Substitutions in a minibinder against a Halobacteriales UspA domain protein

Sequence of the target, a UspA domain protein from Halobacteriales: MATEVVEEADWYRIEYDDDIDALIHTWTMFSSGEQFRKGANALYEALKAYDVSKEIIDTREVKAHDEEDKQWLQEEWIPKMVDAGMEYSANVHRESVIAEMDMQETVDPLEDLPFENMMTDDMAEAREWIAEQ

Starting binder: SKKYDKNDALNDVYKMFMKIIEDLAENIKDKEELEKIYKELKKDFFKFIDENKDEIDKIVNVEDEEEREKLLEEFKKKFDKKFKKYDEKKKEEQ

In silico complex, binder last:
Amino acid sequence: MATEVVEEADWYRIEYDDDIDALIHTWTMFSSGEQFRKGANALYEALKAYDVSKEIIDTREVKAHDEEDKQWLQEEWIPKMVDAGMEYSANVHRESVIAEMDMQETVDPLEDLPFENMMTDDMAEAREWIAEQ
Amino acid sequence: SKKYDKNDALNDVYKMFMKIIEDLAENIKDKEELEKIYKELKKDFFKFIDENKDEIDKIVNVEDEEEREKLLEEFKKKFDKKFKKYDEKKKEEQ
Repeated sequence: MATEVVEEADWYRIEYDDDIDALIHTWTMFSSGEQFRKGANALYEALKAYDVSKEIIDTREVKAHDEEDKQWLQEEWIPKMVDAGMEYSANVHRESVIAEMDMQETVDPLEDLPFENMMTDDMAEAREWIAEQ
Repeated sequence: SKKYDKNDALNDVYKMFMKIIEDLAENIKDKEELEKIYKELKKDFFKFIDENKDEIDKIVNVEDEEEREKLLEEFKKKFDKKFKKYDEKKKEEQ
């Protein structure tokens, strides 16, 4: 197996995948506010530590953000990620109409930012896309 | 060995929220109507969490497991009562 567990908490897990040279962040339990932001910032720290520009964010188990957390992601977290070298972010959502709606709300504001992103409900598609970058 | 904490409490409520969403998605075929209801439900969910922060903190900080279970059961009933209108939306679409 070409993946390494970088960090694991009750509500997220971060792995490094050597085959695609990318971090994989998996949300495993619902979180909001301080706990959500701690999990998001853990990816920022891992991106710096591994000096990589690519990640997959897996929200198939859980995805729901209040407006304050969405605003924080766009105004604080995304700029930090870009400054740390993020260039490609693949977002994986559950196969459902609701999950697709939630992910579209996350991705739509990112169109004009200085990194490439994609969304899919298929982890294999996300891995292939990241590997091509 | 894991102590019940705030993450566990929030996840319990999130599971109830997700159950409502999944039921709505099974019963409402109009995508535009489903999107409108989902946005309302999501807003109500986060408002419910914010309004009940102190009760959630109390449940997390109770040391007696039997008392915590009673408080959590009461809290889940409060959630069910608050979100009962979404059960009626499901029935109307059937």

All structures and binding changes here are computed, not measured in the lab.

Trial 1. How does the binder substitution Asn11Val alter the interaction with the target? Prediction: The modelled interaction is greatly diminished. In helix 1, Asn11 rests against target Met29 and hydrogen-bonds to the backbone of target Phe30. Valine's side chain cannot make that bond, which may explain why the variant has no reliable placement.

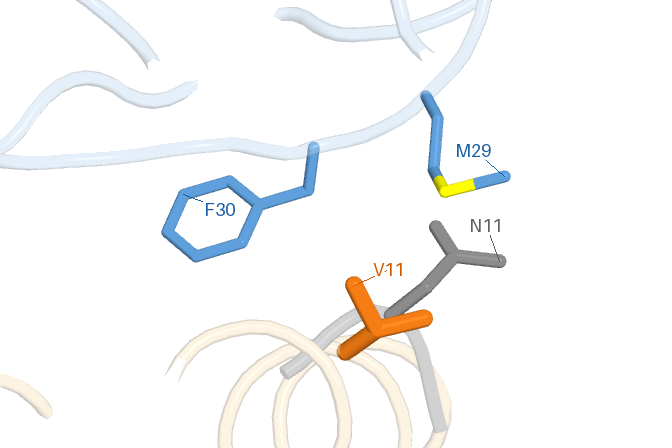
Asn11Val beside target Met29 and Phe30, with the old side chain gray, the new one orange and target residues blue. Only one of the repeated predictions is pictured each time, with dashes for its possible hydrogen bonds; the discussion ignores those that don't recur across predictions.

Trial 2. How does binding shift, if at all, with Asn11His, Ala25Gln, Leu34Phe and Glu35Arg? Prediction: Computed binding shifts sharply downward, leaving the pose uncertain. Besides replacing Asn11, the set alters Leu34 and Glu35 in helix 2, which lie against target Ile98 and Met101 respectively. No single substitution can be blamed.

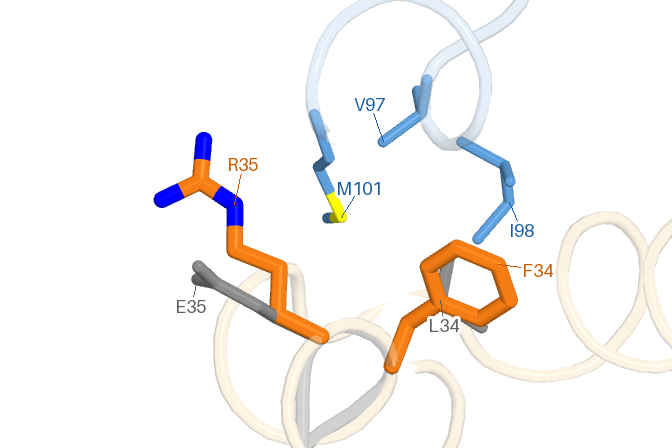
Glu35Arg and Leu34Phe laid onto the earlier pose, with target Val97, Ile98 and Met101.

Trial 3. Does Asp8Glu retain less affinity than the starting binder? Prediction: No, it is expected to hold far more, and it becomes the best design so far. Asp8 in helix 1 only grazes target Met29, while glutamate settles against it, probably thanks to its extra methylene. Binder Asn7 also gains a hydrogen bond to target Gln35.

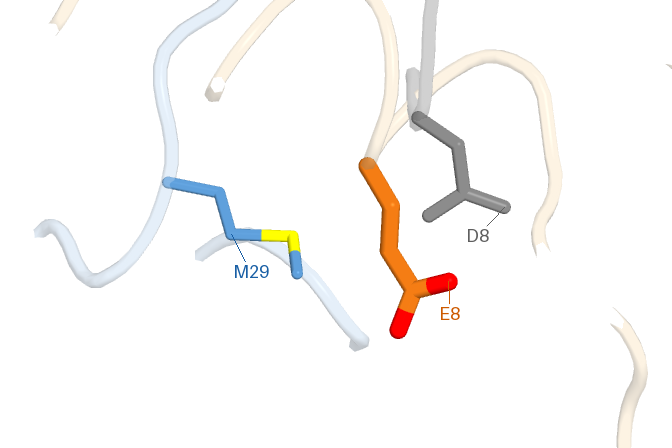
Asp8Glu beside target Met29.

Trial 4. Asp5Asn, Ile21Leu, Glu35Gly and Tyr38Gly: gain, loss, or wash? Prediction: A large computed loss. Asn5 gains a hydrogen bond to target Asp10, and position 21 moves from target Ile98 to Glu100 and Met101. The glycines give up helix 2 contacts with target Ile98, Met101 and Asp102, and may also destabilize that helix.

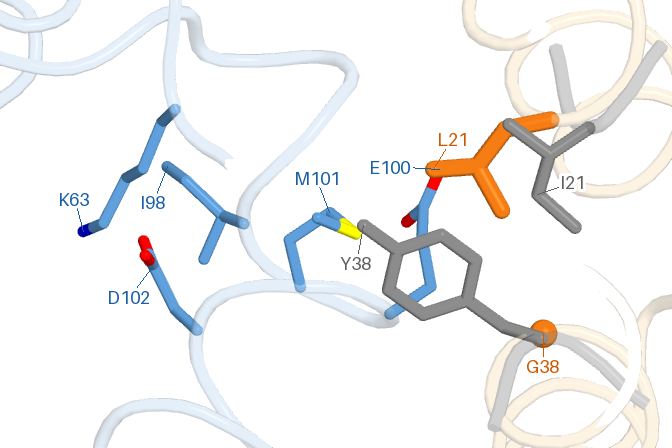
Tyr38Gly and Ile21Leu with target Ile98, Glu100, Met101 and Asp102.

Trial 5. Does Phe46Leu reduce how well the binder holds the target? Prediction: Yes, the modelled hold is greatly reduced, and no dependable pose emerges. Phe46 in helix 2 fits against target loop residues Phe30, Ala64, His65 and Asp66. Leucine is also hydrophobic, so the broad aromatic ring seems to matter.

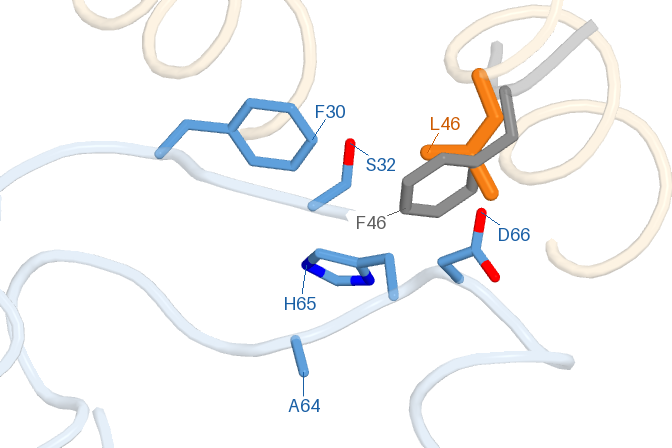
Phe46Leu with target Phe30, Ala64, His65 and Asp66.

Trial 6. Is the variant with Glu8Asn, Tyr14Arg, Ala25Thr and Phe46Leu worse at binding than the best design so far? Prediction: Yes, it is predicted to be far worse, with no clear placement. Tyr14 in helix 1 had contacted target Phe30, Val62 and Ala64. Phe46Leu is damaging alone, however, so the other substitutions cannot be judged.

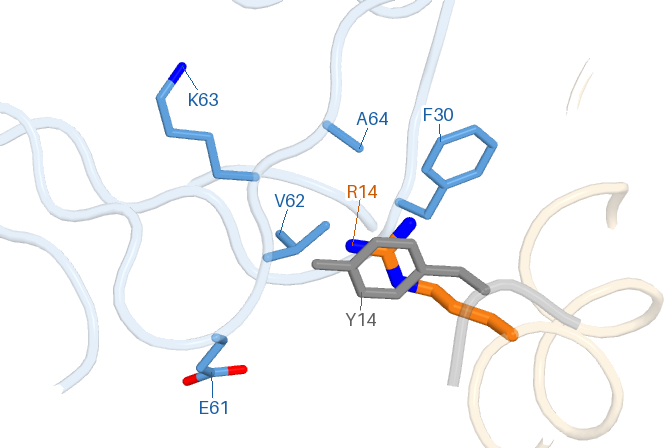
Tyr14Arg laid onto the earlier pose, with target Phe30, Val62, Lys63 and Ala64.

Trial 7. How do Phe17Met and Ile21Ala alter the interaction? Prediction: The modelled interaction is enhanced, and both carry forward. Position 17 loses a marginal contact with target Ala64, while Ala21 still meets target Ile98. Binder Met18 now reaches target Arg94 and Ile98, suggesting that less bulk lets helix 1 seat better.

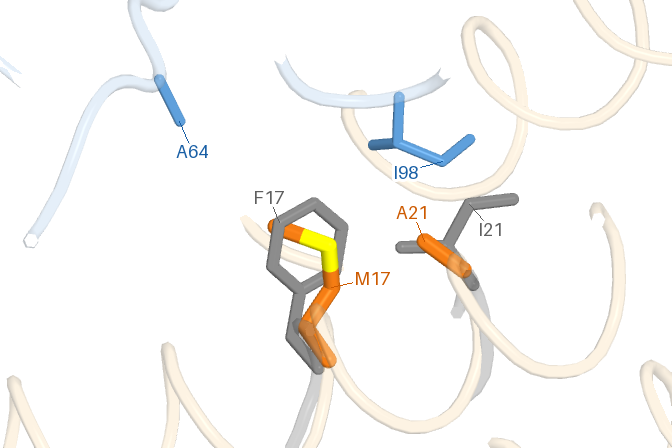
Ile21Ala and Phe17Met with target Ala64 and Ile98.

Trial 8. Which way does binding shift with Ala21Gln, Glu22Val, Leu34Glu and Glu35Asp? Prediction: Computed binding shifts far downward, and the pose is unresolved. Valine cannot reproduce Glu22's salt bridge to target Arg94 or its hydrogen bond to target Ser96. Leu34Glu also puts a charge where leucine met the target's nonpolar Ile98 and Met101. Either could contribute.

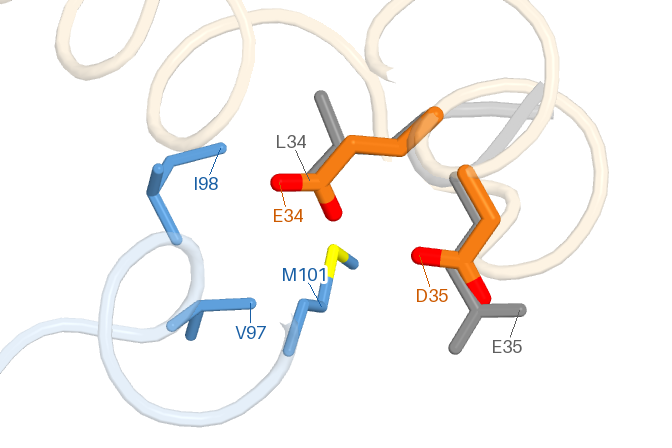
Leu34Glu and Glu35Asp laid onto the earlier pose, with target Val97, Ile98 and Met101.

Trial 9. Does Leu72Lys retain less affinity than the best design so far? Prediction: No, expected affinity is about the same, and the variant is not adopted. Position 72 is in helix 3, where neither side chain steadily contacts the target.

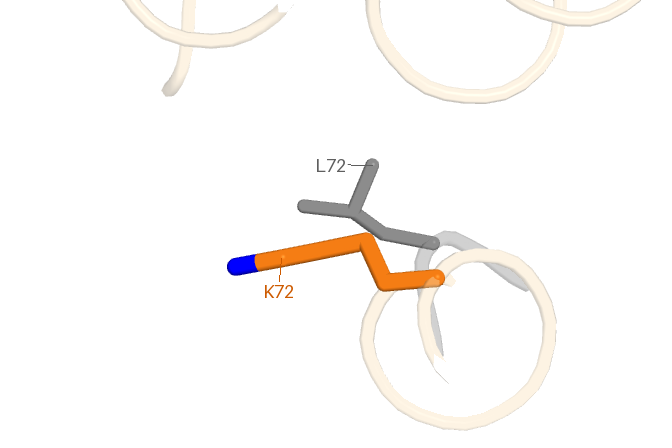
Leu72Lys, with no target residue close enough to draw.

Trial 10. Asp5Thr, Asn27Val, Lys39Arg and Leu72Lys: gain, loss, or wash? Prediction: A computed gain, and all four carry forward. None of the new side chains steadily contacts the target. Replacing Asp5 in the binder's opening loop removes a negative charge near target Asp10, which binder Asn7 now touches. Reduced repulsion is plausible, though the trial does not isolate it.

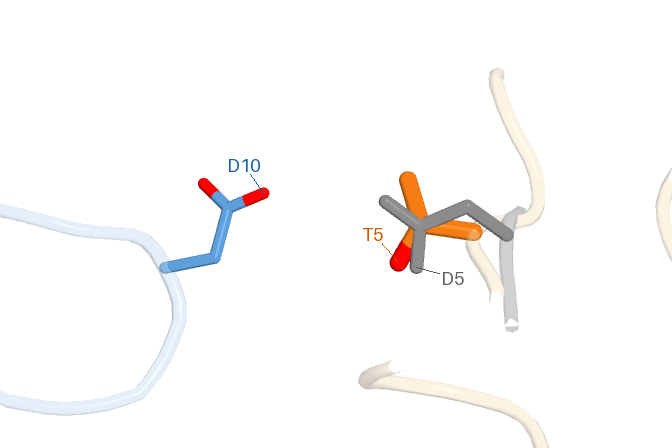
Asp5Thr with target Asp10.

Trial 11. Does Lys42Tyr reduce the binder's hold? Prediction: Yes, the predicted hold is greatly reduced. Lys42 in helix 2 forms salt bridges with target Asp102 and Glu105. Tyrosine adds packing and hydrogen-bonds to target Asp102 and the Lys63 backbone, but these apparently cannot replace the charge pairing. Binder Glu22 and Ala25 also lose their packing against target Ile98.

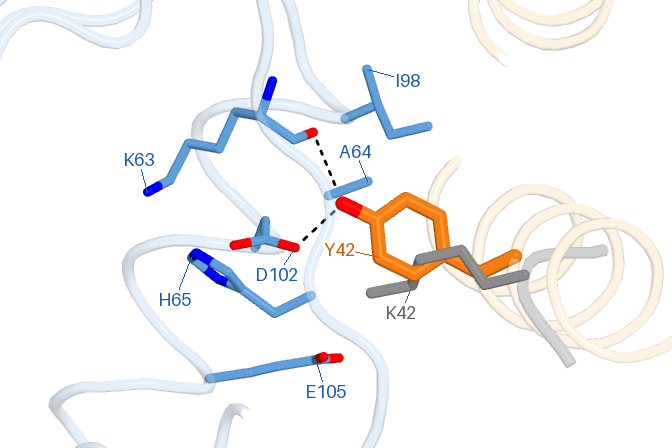
Lys42Tyr with target Lys63, Ala64, Ile98, Asp102 and Glu105.

Trial 12. Is the variant with Asn11Ser, Met17Ala, Ala21Gln and Lys42Gln worse at binding? Prediction: Yes, modelled binding is far worse, with no trustworthy pose. Serine may be too short to reach the backbone of target Phe30, and neutral Gln42 cannot form salt bridges. Individual effects remain unseparated.

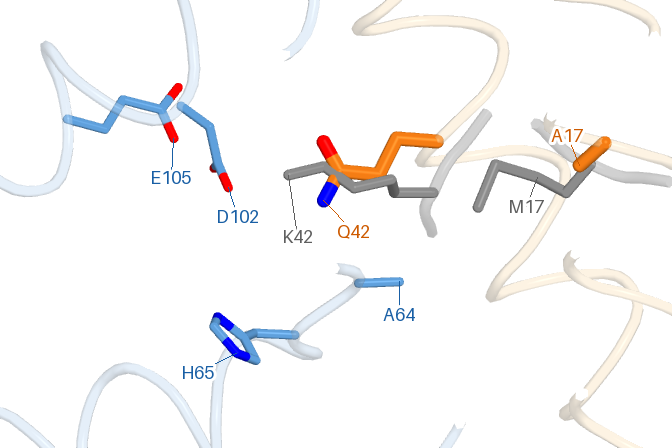
Lys42Gln and Met17Ala with target Ala64, His65, Asp102 and Glu105.

Trial 13. How do Leu10Met and Leu34Ile alter the interaction? Prediction: They leave the computed interaction essentially unaltered and are not kept. Met10 in helix 1 makes fuller contact with target Phe30, while Ile34 keeps target Ile98 but loses Met101, which binder Tyr38 picks up. These hydrophobic exchanges seem tolerated together.

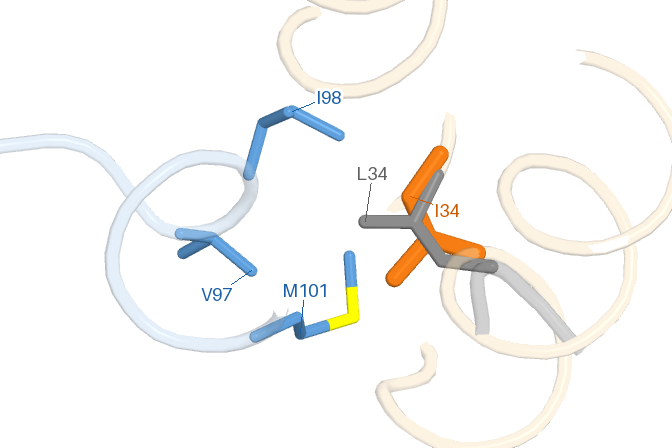
Leu34Ile with target Val97, Ile98 and Met101.

Trial 14. Does binding shift with Tyr14Glu and Glu22Gln? Prediction: Expected binding shifts steeply downward. Glu14 still touches target Phe30 and hydrogen-bonds to the target backbone, but lacks the ring's packing against target Val62 and Ala64. Gln22 loses the links to target Arg94 and Ser96. Both losses may matter.

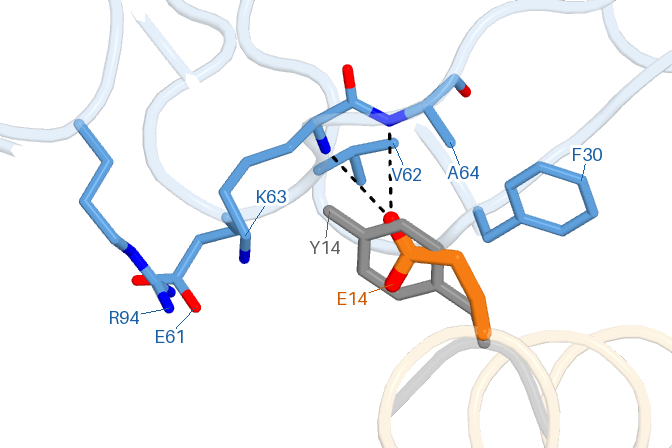
Tyr14Glu with target Phe30, Val62, Lys63, Ala64 and Arg94.

Trial 15. Does the variant with Met17Ser and Phe46Val retain less affinity? Prediction: Yes, it is predicted to retain less. Ser17 makes no lasting contact, and Val46 keeps target His65 but loses Phe30, Ala64 and Asp66, again suggesting the ring matters. The contacts do not explain why this drop is milder than with Phe46Leu.

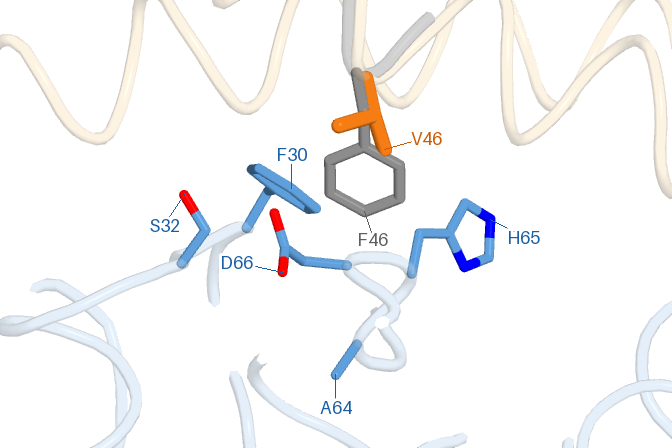
Phe46Val with target Phe30, Ala64, His65 and Asp66.

Trial 16. Met17Arg and Ala25Leu: gain, loss, or wash? Prediction: A modelled loss. Leu25 reaches target Val97 as well as Ile98, but Arg17 only brushes the target, and binder Met18 loses target Arg94 and Ile98. Added bulk may unsettle helix 1.

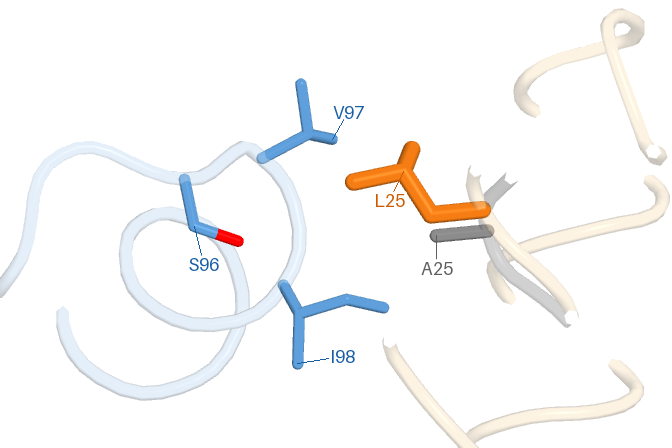
Ala25Leu with target Ser96, Val97 and Ile98.

Trial 17. Do Glu8Gln, Glu35Lys, Val60Ala and Lys81Glu reduce the binder's hold? Prediction: No, the computed hold is about the same, and they are not adopted. Gln8 still lies against target Met29 and Lys35 against target Met101, suggesting that reach matters more than charge there. Binder positions 60 and 81 make no steady target contact.

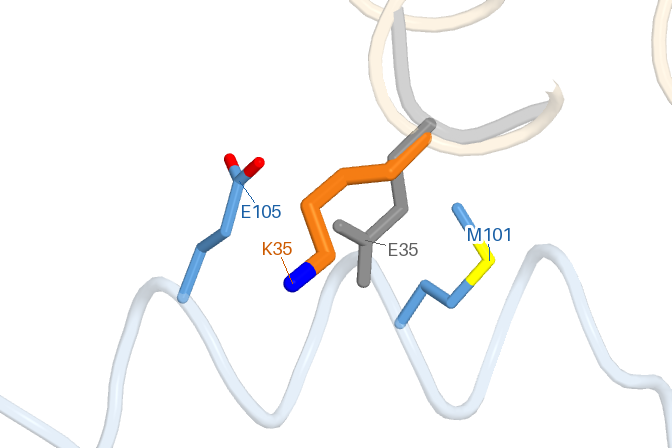
Glu35Lys with target Met101 and Glu105.

The best design overall comes from trial 10 and is predicted to bind far better than the start. It carries Asp5Thr, Asp8Glu, Phe17Met, Ile21Ala, Asn27Val, Lys39Arg and Leu72Lys.

Final binder: SKKYTKNEALNDVYKMMMKIAEDLAEVIKDKEELEKIYRELKKDFFKFIDENKDEIDKIVNVEDEEEREKLKEEFKKKFDKKFKKYDEKKKEEQ

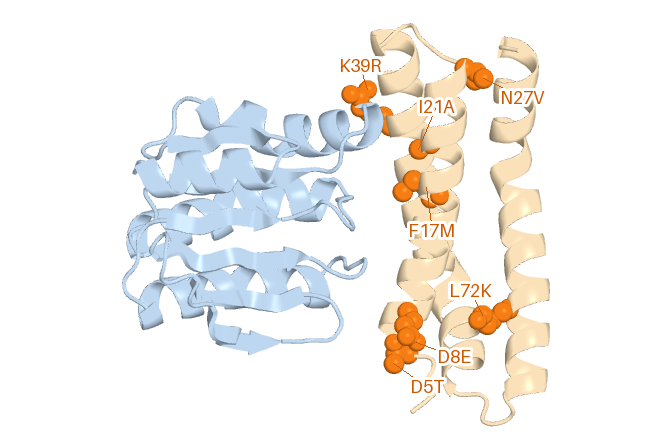
The final complex, with the target pale blue, the binder pale orange and side chains that differ from the start as orange spheres.

What does this target want from a binder? At the target loops around Phe30 and Ala64, the predictions favor binder Asn11 for its backbone hydrogen bond, an aromatic Phe46 and probably Tyr14, with Phe45 and Ile49 adding hydrophobic contact. They also favor a side chain at position 8 long enough to reach target Met29.

Along the target helix, they favor a positive Lys42 opposite target Asp102 and Glu105, with binder Tyr38 and an aliphatic residue at 34 covering target Ile98. Grouped substitutions more tentatively support binder Glu22 opposite target Arg94, and Met17 with small residues at 21 and 25, which may help Met18 pack.

The predictions disfavor trading away the Asn11 hydrogen bond, the Lys42 charge or the Phe46 ring. Less certainly, they discourage glycines on the contact face of helix 2 and acidic side chains at binder positions 5 and 34.